# Side-chain substitutions in a nanobody against a bacterial putative acetyltransferase

The nanobody covers a surface of this putative acetyltransferase formed mostly by loops, with short stretches of helix and strand, where acidic side chains lie among tyrosines. All structures and effects on binding are computed, not measured, and reflect how favorably a modelled interface is judged.

Target sequence: MLQITFESPNQPEIIALIADLDAYQLTLYPPEAVYALDVPSLLQPHVKFAVARDAENTIVGCAAVVLYPEYGEVKRMYVKPAVRGLGAAKKLMALLEQAAREAACPVMTLETGPSQPEAIALYQRQGFERCGPFGDYRDDPLSVFMQKRLG

Starting nanobody: QVQLVESGGGLVQAGGSLTLSCVASGRPISTYNMGWFRQAPGKEREFVAAITRRGGTTNYADSVKGRFTISRDDAKNTVYLQMNSLKPEETAVYYCAAGQDPPFLEREEYYVYWGQGTQVTVSS

In silico complex, binder last:
């Protein structure tokens, strides 16, 4: 059974997991198109970092929400291939939404890419819909923006 | 892991020009959004200019639009602030900053790495 909790991102297993996500994204996009947060950025007070662990207490996935007054931005969503199909991404998102609601954020947002149709479909099943750029993001053919009102 | 060192500050007469430089070490700035902030004596630090890591998008404070230009040279790991038509009220310590999250380039709390600052003094 998967256990989903908030944990520090400053762990060797998390650093390795994030490196795997970065390596994957760099196969799809040039480096300047990847809006990744490093570990010092994930440790900021306005960031909530969620971790998924299996029954053997092994870290198998993660995600973060960056909390702004205007919205909560989902970052670093990643689930190891071996545990996909077990609802880890849905459970991670549910915990992030809880943090956003507690912070009175009205909307969850995210940026992903057009070369990740499985991610887009996953987010749509969780109630996200396509939207225009938010914050200081610009329209970009390598970016797909999505939002979900919390309401 | 990223160190930022500003230079190019100094004394200049009103109406004059200065170019500030910020050299980064530790990591390439190609994956960072870069910003300039300033703090005058007795005032809060305020946003001046920012440039995204994709090199095309710049933001400026209204008070400096048309006079200041931010640019970046990723090969030299350096960001610049060209300041023209300087005014005495622009006397301040100028800080270089770096962050990876682009949504709020004008908000200092979202920049993770900061330089020590360089003094700019504009005499009347």
């Amino acid at each position: 059974m998967l256990q989903i909790t908030f944990e520090s991102p400053n762990q060797p297993e998390i650093i390795a997991l994030i490196a795997d996500l970065d390596a994957y994204q760099l196969t799809l996009y040039p480096p300047e198109a990847v809006y990744a947060l490093d570990v010092p950025s994930l440790l900021q007070p306005h960031v909530k970092f969620a971790v998924a662990r299996d029954a053997e207490n092994t870290i198998v996935g993660c995600a973060a929400v960056v909390l702004y007054p205007e919205y909560g931005e989902v970052k670093r969503m990643y689930v190891k291939p071996a545990v996909r199909g077990l609802g880890a991404a849905k459970k991670l998102m549910a915990l992030l939404e809880q943090a956003a609601r507690e912070a009175a954020c009205p909307v969850m947002t995210l940026e992903t890419g057009p070369s990740q149709p499985e991610a887009i479909a996953l987010y749509q099943r969780q109630g996200f819909e396509r939207c225009g750029p938010f914050g200081d993001y610009r329209d970009d053919p390598l970016s797909v923006f999505m939002q979900k009102r919390l309401g | 892991q990223v160190q930022l060192v500003e230079s190019g500050g100094g004394l200049v007469q009103a109406g004059g020009s200065l170019t500030l430089s910020c050299v980064a070490s530790g990591r390439p700035i190609s994956t960072y959004n870069m910003g300039w902030f300033r703090q005058a004596p007795g005032k809060e630090r305020e946003f001046v200019a920012a440039i995204t890591r994709r090199g095309g998008t710049t933001n400026y404070a209204d008070s400096v639009k048309g006079r200041f230009t931010i640019s970046r040279d990723d090969a030299k790991n350096t960001v610049y602030l060209q300041m023209n038509s300087l005014k005495p009220e622009e006397t301040a310590v100028y800080y270089c900053a770096a962050g990876q999250d682009p949504p709020f380039l004008e908000r200092e709390e979202y920049y993770v790495y900061w330089g020590q600052g360089t003094q700019v003094t504009v005499s009347s």

Numbering is sequential along each chain and follows no antibody scheme. Every substitution is in the nanobody, and each round modifies the working design, the best one so far.

## Round 1

Three CDR3 residues change: phenylalanine 104 to valine, arginine 107 to glutamate and tyrosine 113 to serine. Phe104 rests against target Tyr68, Glu70 and Tyr71, Arg107 forms a salt bridge with Glu70, and Tyr113 hydrogen-bonds to target Asp38.

The predicted hold on the target is looser, and the variant cannot be placed reliably. Lost aromatic contact and repulsion from Glu70 are both plausible causes.

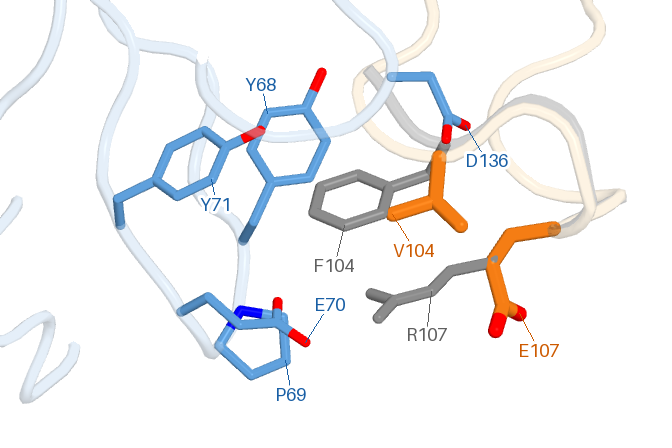
Phenylalanine 104 to valine and arginine 107 to glutamate, overlaid on the earlier pose near target Tyr68, Glu70 and Tyr71, with old side chains gray, new ones orange and target residues blue. Only one of the repeated predictions is pictured each time, with dashes for its possible hydrogen bonds; the text counts only contacts that most of the models share.

## Round 2

The substitutions are arginine 27 to histidine in CDR1 and proline 103 to leucine in CDR3. Arg27 pairs with target Asp38, while Pro103 touches target Tyr68 and shares a backbone hydrogen bond with Asp136.

Put simply, the pair is predicted to make the nanobody stick less tightly. Its pose is uncertain, but histidine may weaken the charge pairing, or leucine may crowd the interface.

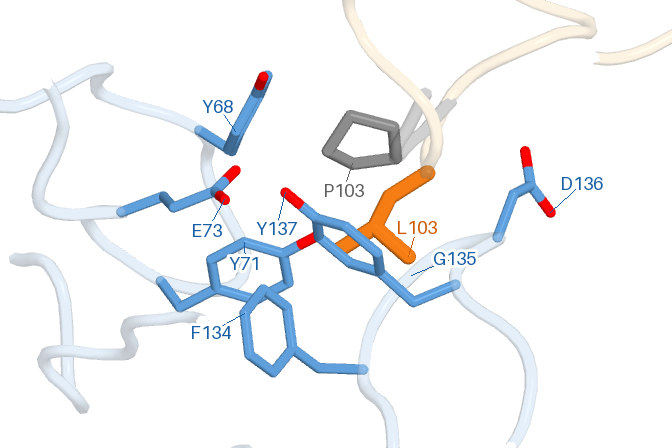
Proline 103 to leucine, overlaid on the earlier pose near target Tyr68, Tyr71 and Asp136.

## Round 3

The only substitution is proline 103 to glycine, removing the ring beside target Tyr68.

Compared with the working design, predicted binding is about equivalent, and proline stays. The Gly103 backbone hydrogen-bonds to Tyr68 instead of Asp136. Nanobody Asp101 gains a bond to target His46, while nanobody Arg53 loses its bonds to the target backbone, so gains and losses may cancel.

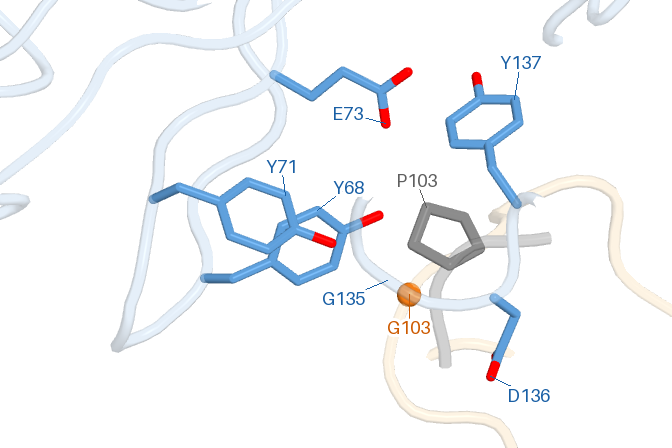
Proline 103 to glycine, with target Tyr68, Tyr71 and Asp136.

## Round 4

Changing arginine 107 to tyrosine removes the charge paired with target Glu70.

The modelled hold loosens, and no dependable pose emerges. Together with the glutamate of round 1, this suggests that a positive charge near Glu70 helps.

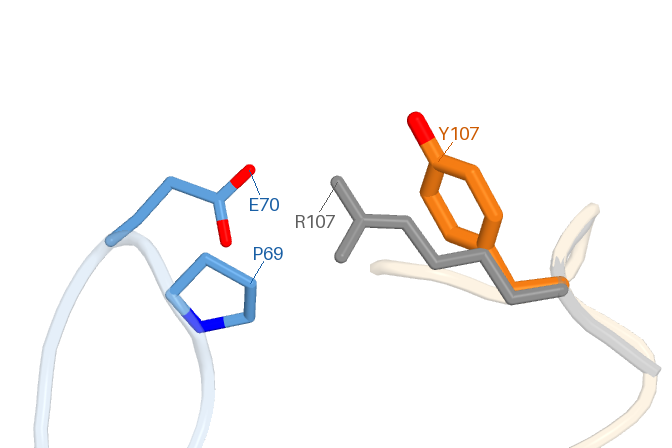
Arginine 107 to tyrosine, overlaid on the earlier pose beside target Pro69 and Glu70.

## Round 5

This round combines arginine 54 to tyrosine, leucine 105 to phenylalanine and glutamate 106 to arginine. Arg54, in CDR2, touches target Ala33 and pairs with Asp140. Leu105 lies against target Asp136 and bonds to it through the backbone, while Glu106 has no consistent partner.

The nanobody is expected to stick less tightly. Its placement is unresolved, and the loss cannot be assigned to any one substitution.

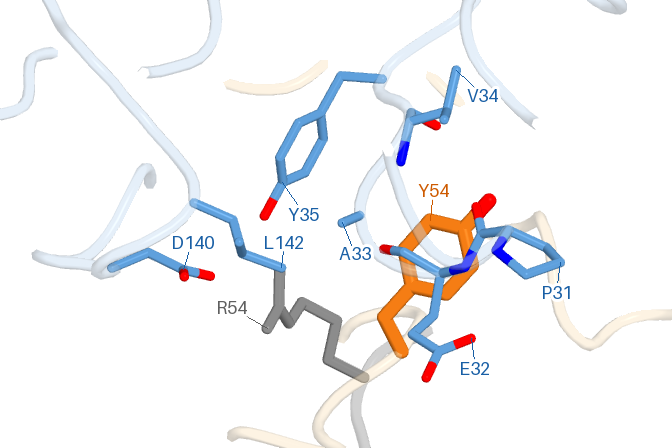
Arginine 54 to tyrosine, overlaid on the earlier pose near target Ala33 and Asp140.

## Round 6

The substitutions are glutamine 100 to phenylalanine and tyrosine 113 to tryptophan. Gln100 touches target Leu37 and Asp38 and bonds to the Asp38 backbone. Tyr113 also bonds to Asp38.

Against the working design, the pair gives looser predicted binding, with no reliable pose. Larger, greasier side chains may suit this polar spot poorly.

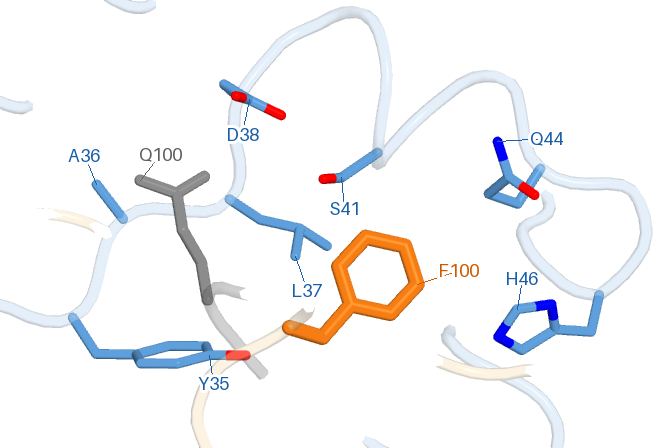
Glutamine 100 to phenylalanine, with target Leu37, Asp38 and Ser41.

## Round 7

CDR2 receives arginine 53 to leucine and arginine 54 to histidine. Arg53 bonds to the backbone of target Glu32 and Val34 and touches Tyr35, while Arg54 pairs with target Asp140.

The computed hold is looser and the pose uncertain. Leucine's side chain cannot donate hydrogen bonds and histidine is mostly uncharged, so either could be responsible.

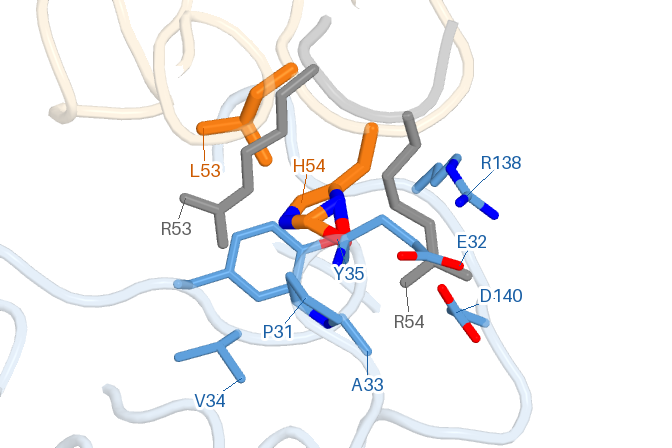
Arginine 53 to leucine and arginine 54 to histidine, with target Glu32, Val34, Tyr35 and Asp140.

## Round 8

The substitution is threonine 57 to tyrosine, at a CDR2 position that only grazes target Arg138.

In short, the nanobody is predicted to stick more tightly, and this becomes the working design. Tyr57 now lies against Arg138. The longer side chain probably closes a gap, and an aromatic ring is a good partner for arginine's flat, charged group.

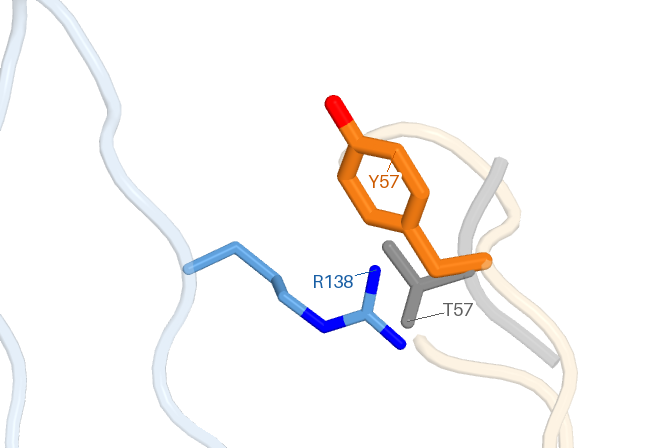
Threonine 57 to tyrosine, beside target Arg138.

## Round 9

The variant carries tyrosine 57 to threonine, glutamine 100 to asparagine and proline 102 to arginine. Tyr57 contacts target Arg138, Gln100 lies along target Ala36 to Asp38, and Pro102 touches target Tyr35 and Tyr137.

Relative to the working design, predicted binding is looser, without a trustworthy pose. Undoing round 8 probably contributes, leaving the other substitutions' effects unknown.

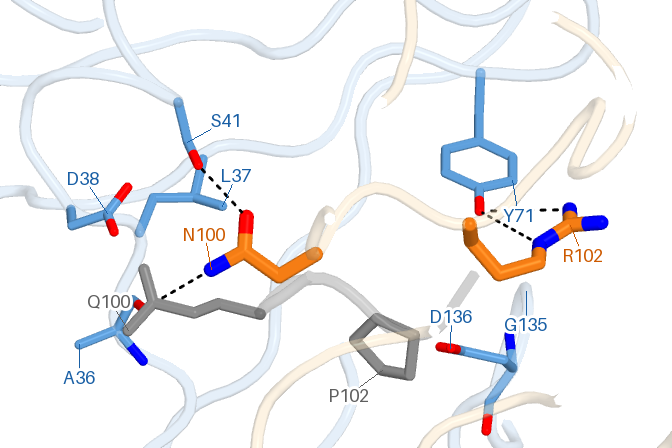
Glutamine 100 to asparagine and proline 102 to arginine, with target Leu37, Asp38 and Asp136.

## Round 10

Changing tyrosine 32 to arginine replaces a CDR1 residue that hydrogen-bonds to target Asp38.

The predicted hold is looser, and the variant has no settled placement. Arginine could in principle pair with aspartate, so the contacts do not explain this result.

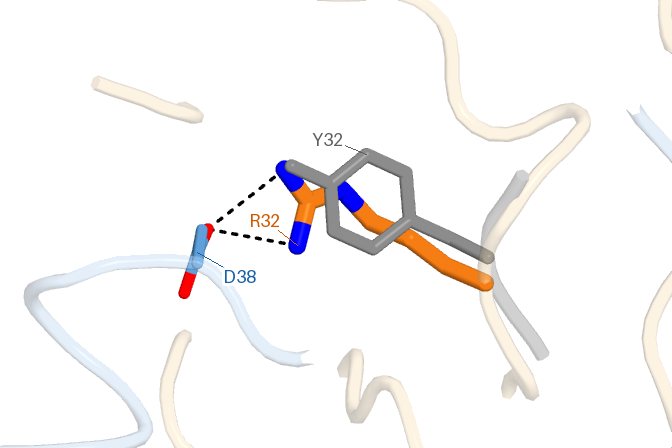
Tyrosine 32 to arginine, beside target Asp38.

## Round 11

The substitution is phenylalanine 104 to arginine, where the ring meets target Tyr68, Glu70 and Tyr71.

The nanobody is modelled as sticking less tightly, and phenylalanine stays. Arg104 forms a salt bridge with Glu70, but nanobody Arg107 loses its own, and Arg53 loses its bond to the target Glu32 backbone. In this setting, the new bridge seems merely to replace an old one while sacrificing the ring's contacts.

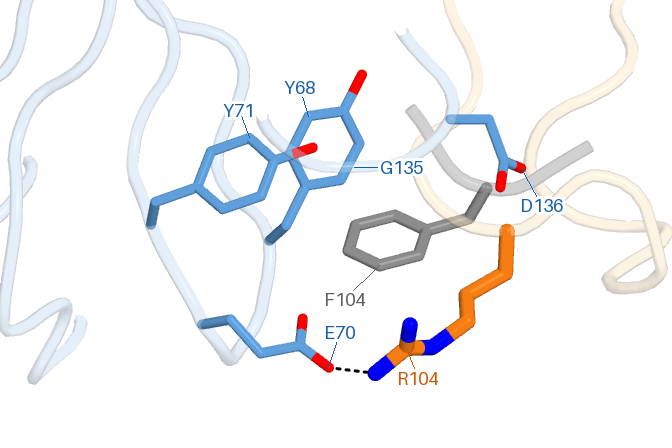
Phenylalanine 104 to arginine, with target Tyr68, Glu70 and Tyr71.

## Round 12

CDR3 receives proline 102 to arginine, proline 103 to glycine and tyrosine 110 to asparagine. Pro102 touches target Tyr35 and Tyr137, Pro103 meets Tyr68 and the Asp136 backbone, and Tyr110 rests on target His46 and Tyr68.

Compared with the working design, the set gives tighter predicted binding and is carried forward. Arg102 keeps both tyrosine contacts and adds hydrogen bonds to Tyr35 and the Asp136 backbone. Gly103 retains the backbone bond to Asp136, and Asn110 hydrogen-bonds to His46 and Tyr68. Elsewhere, nanobody Tyr57 reaches Asp136, while Arg54 loses contacts.

Removing the prolines may let the loop settle into this polar network. No single substitution can be credited, since Gly103 alone was neutral earlier and Arg102 appeared in a less favorable combination.

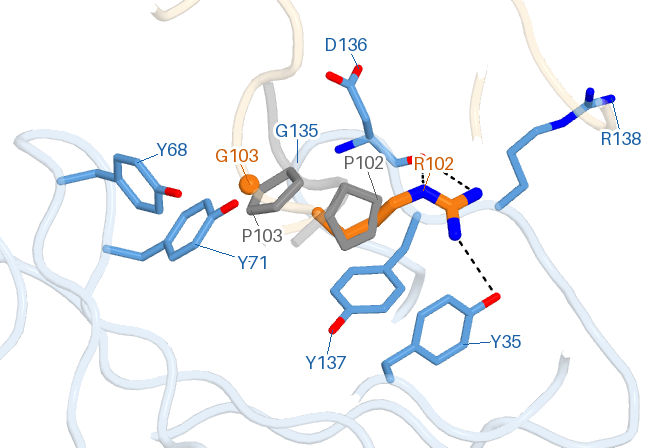
Proline 102 to arginine and proline 103 to glycine, with target Tyr35, Tyr68, Asp136 and Tyr137.

## Round 13

The substitution is glycine 103 to histidine, where the backbone bonds to target Asp136.

The modelled hold loosens. His103 touches target Tyr68 and Phe134 and hydrogen-bonds to Tyr71 and Glu73, but the Asp136 backbone bond disappears. Nanobody Tyr57 also leaves Asp136, and Asn110 loses its bond to target His46. The added bulk probably displaces the loop, costing more than the new contacts return.

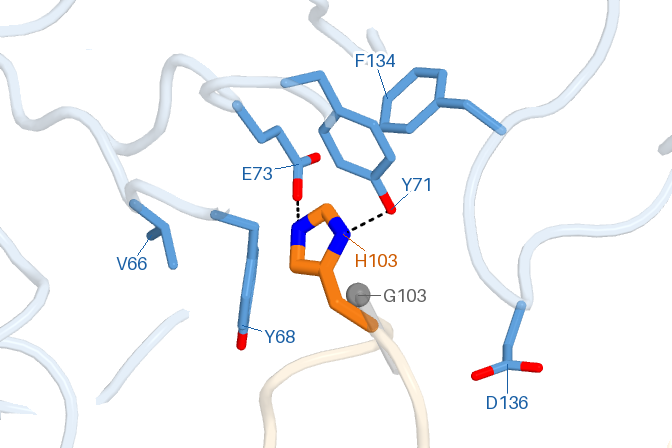
Glycine 103 to histidine, with target Tyr68, Tyr71, Glu73 and Phe134.

## Round 14

This round pairs glycine 103 to aspartate with phenylalanine 104 to isoleucine. Gly103 bonds to the target Asp136 backbone, and Phe104 contacts target Tyr68, Glu70 and Tyr71.

Put simply, the nanobody is predicted to stick far less tightly, and no credible pose is found. Aspartate would bring bulk and negative charge near target Glu73 and Asp136, while isoleucine offers neither an aromatic face nor a positive charge. Either could contribute.

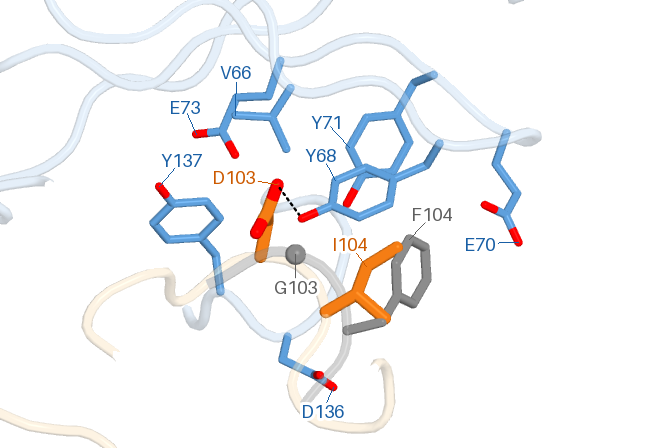
Glycine 103 to aspartate and phenylalanine 104 to isoleucine, with target Tyr68, Glu70, Glu73 and Asp136.

## Round 15

The substitution is tyrosine 113 to valine. At this stage, Tyr113 rests against target Pro40.

Measured against the working design only in prediction, binding is looser. Val113 makes no lasting contact, probably because it is too short to reach the target.

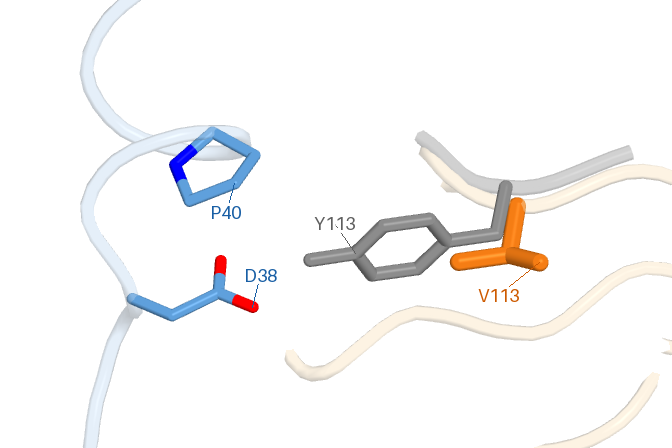
Tyrosine 113 to valine, with target Asp38 and Pro40.

## Round 16

Changing glutamate 109 to glutamine alters a CDR3 residue that now touches target His46.

The predicted hold is tighter, and the substitution is kept. Gln109 preserves the His46 contact, while nanobody Tyr113 loses touch with target Pro40. The contacts do not explain the gain, though shedding a negative charge may help against an acidic surface.

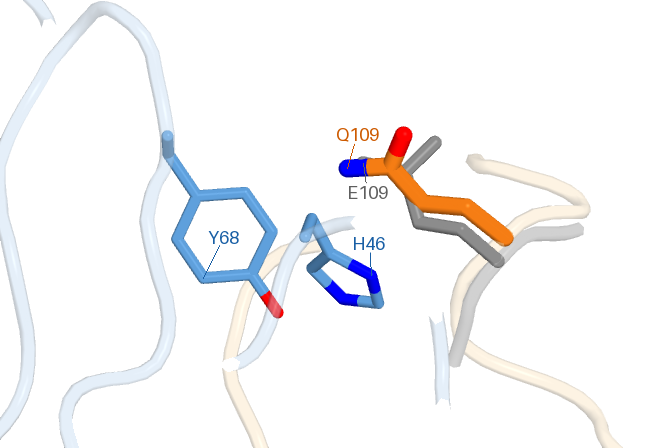
Glutamate 109 to glutamine, with target His46 and Tyr68.

## Round 17

The substitutions are glutamine 100 to serine and phenylalanine 104 to arginine. Gln100 touches target Leu37 and bonds to the Asp38 backbone, while Phe104 contacts target Tyr68, Glu70 and Tyr71.

The nanobody is expected to stick more tightly, and both are adopted. Ser100 keeps the backbone bond and adds bonds to the side chains of target Asp38 and Ser41. Arg104 pairs with Glu70 and lies against Tyr68. Nanobody Asn59 gains a bond to target Asp136 and Arg107 reaches Tyr68, while Tyr32 loses Asp38 and Arg53 loses some contacts.

Arg104 alone was unfavorable in round 11, so the gain may come from serine, from the remodelled loop accommodating arginine, or from both.

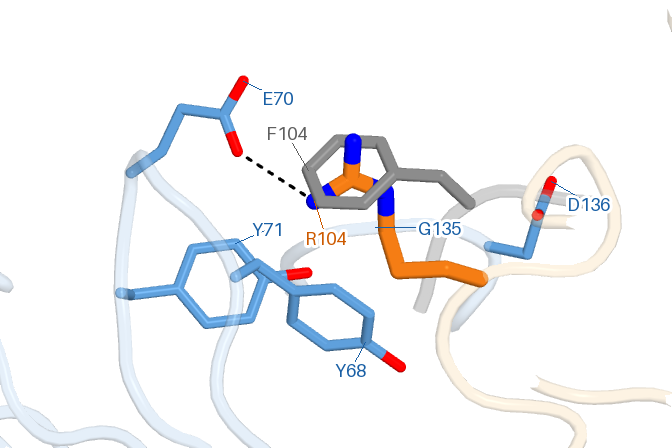
Phenylalanine 104 to arginine, with target Tyr68, Glu70 and Tyr71.

## Round 18

The variant carries leucine 105 to valine and glutamine 109 to asparagine. Leu105 lies against target Asp136 and bonds to it through the backbone, and Gln109 touches target His46.

Compared with the working design, predicted binding is far looser, and the pose is unresolved. Both replacements are shorter and may fall short of their partners, and valine's branching could also disturb the backbone.

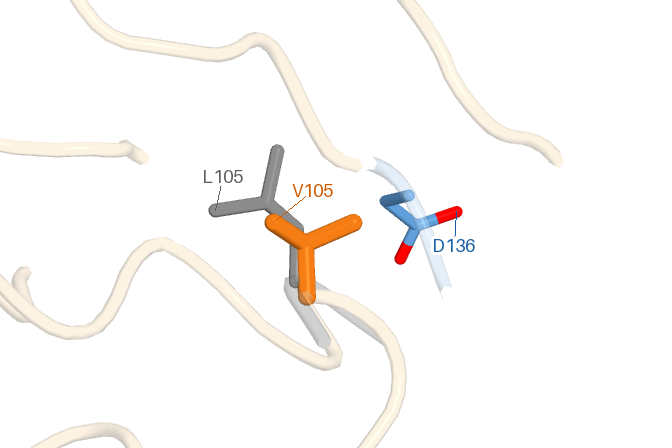
Leucine 105 to valine, beside target Asp136.

## The final design and what the target favors

The best design comes from round 17. It carries Tyr57, Ser100, Arg102, Gly103, Arg104, Gln109 and Asn110, and its confidently modelled interface is predicted to be far better than the starting one.

Final nanobody: QVQLVESGGGLVQAGGSLTLSCVASGRPISTYNMGWFRQAPGKEREFVAAITRRGGYTNYADSVKGRFTISRDDAKNTVYLQMNSLKPEETAVYYCAAGSDRGRLEREQNYVYWGQGTQVTVSS

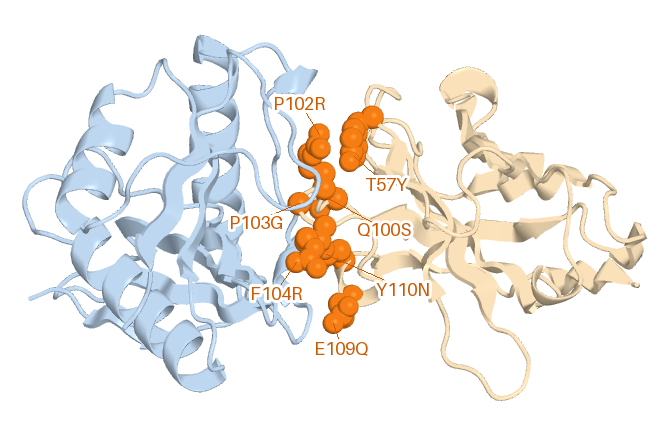
The final complex, with the target pale blue, the nanobody pale orange and side chains that differ from the start as orange spheres.

The predictions favor a CDR3 whose backbone at positions 102, 103 and 105 hydrogen-bonds to target Asp136, supported by Tyr57 and Asn59 in CDR2. Position 57 suits an aromatic ring against target Arg138, and position 103 suits a compact residue. Target Glu70 appears to want a positive partner, supplied first by Arg107 and finally by Arg104.

The favored combination also places a small hydroxyl side chain at 100 beside target Asp38 and Ser41, arginine at 102 against Tyr35 and Tyr137, and neutral amides at 109 and 110 near His46. Nanobody Arg53 bonds to the target backbone, and Val112 covers target Pro40, Ser41 and Gln44.

The predictions disfavor bulk at 103, replacing Tyr32 with arginine or Arg107 with tyrosine, and shortening Tyr113. With less certainty, because these were tested only in combination, they also argue against added negative charge near target Glu70 and Glu73, a large ring at 100, and shorter side chains at 105 and 109.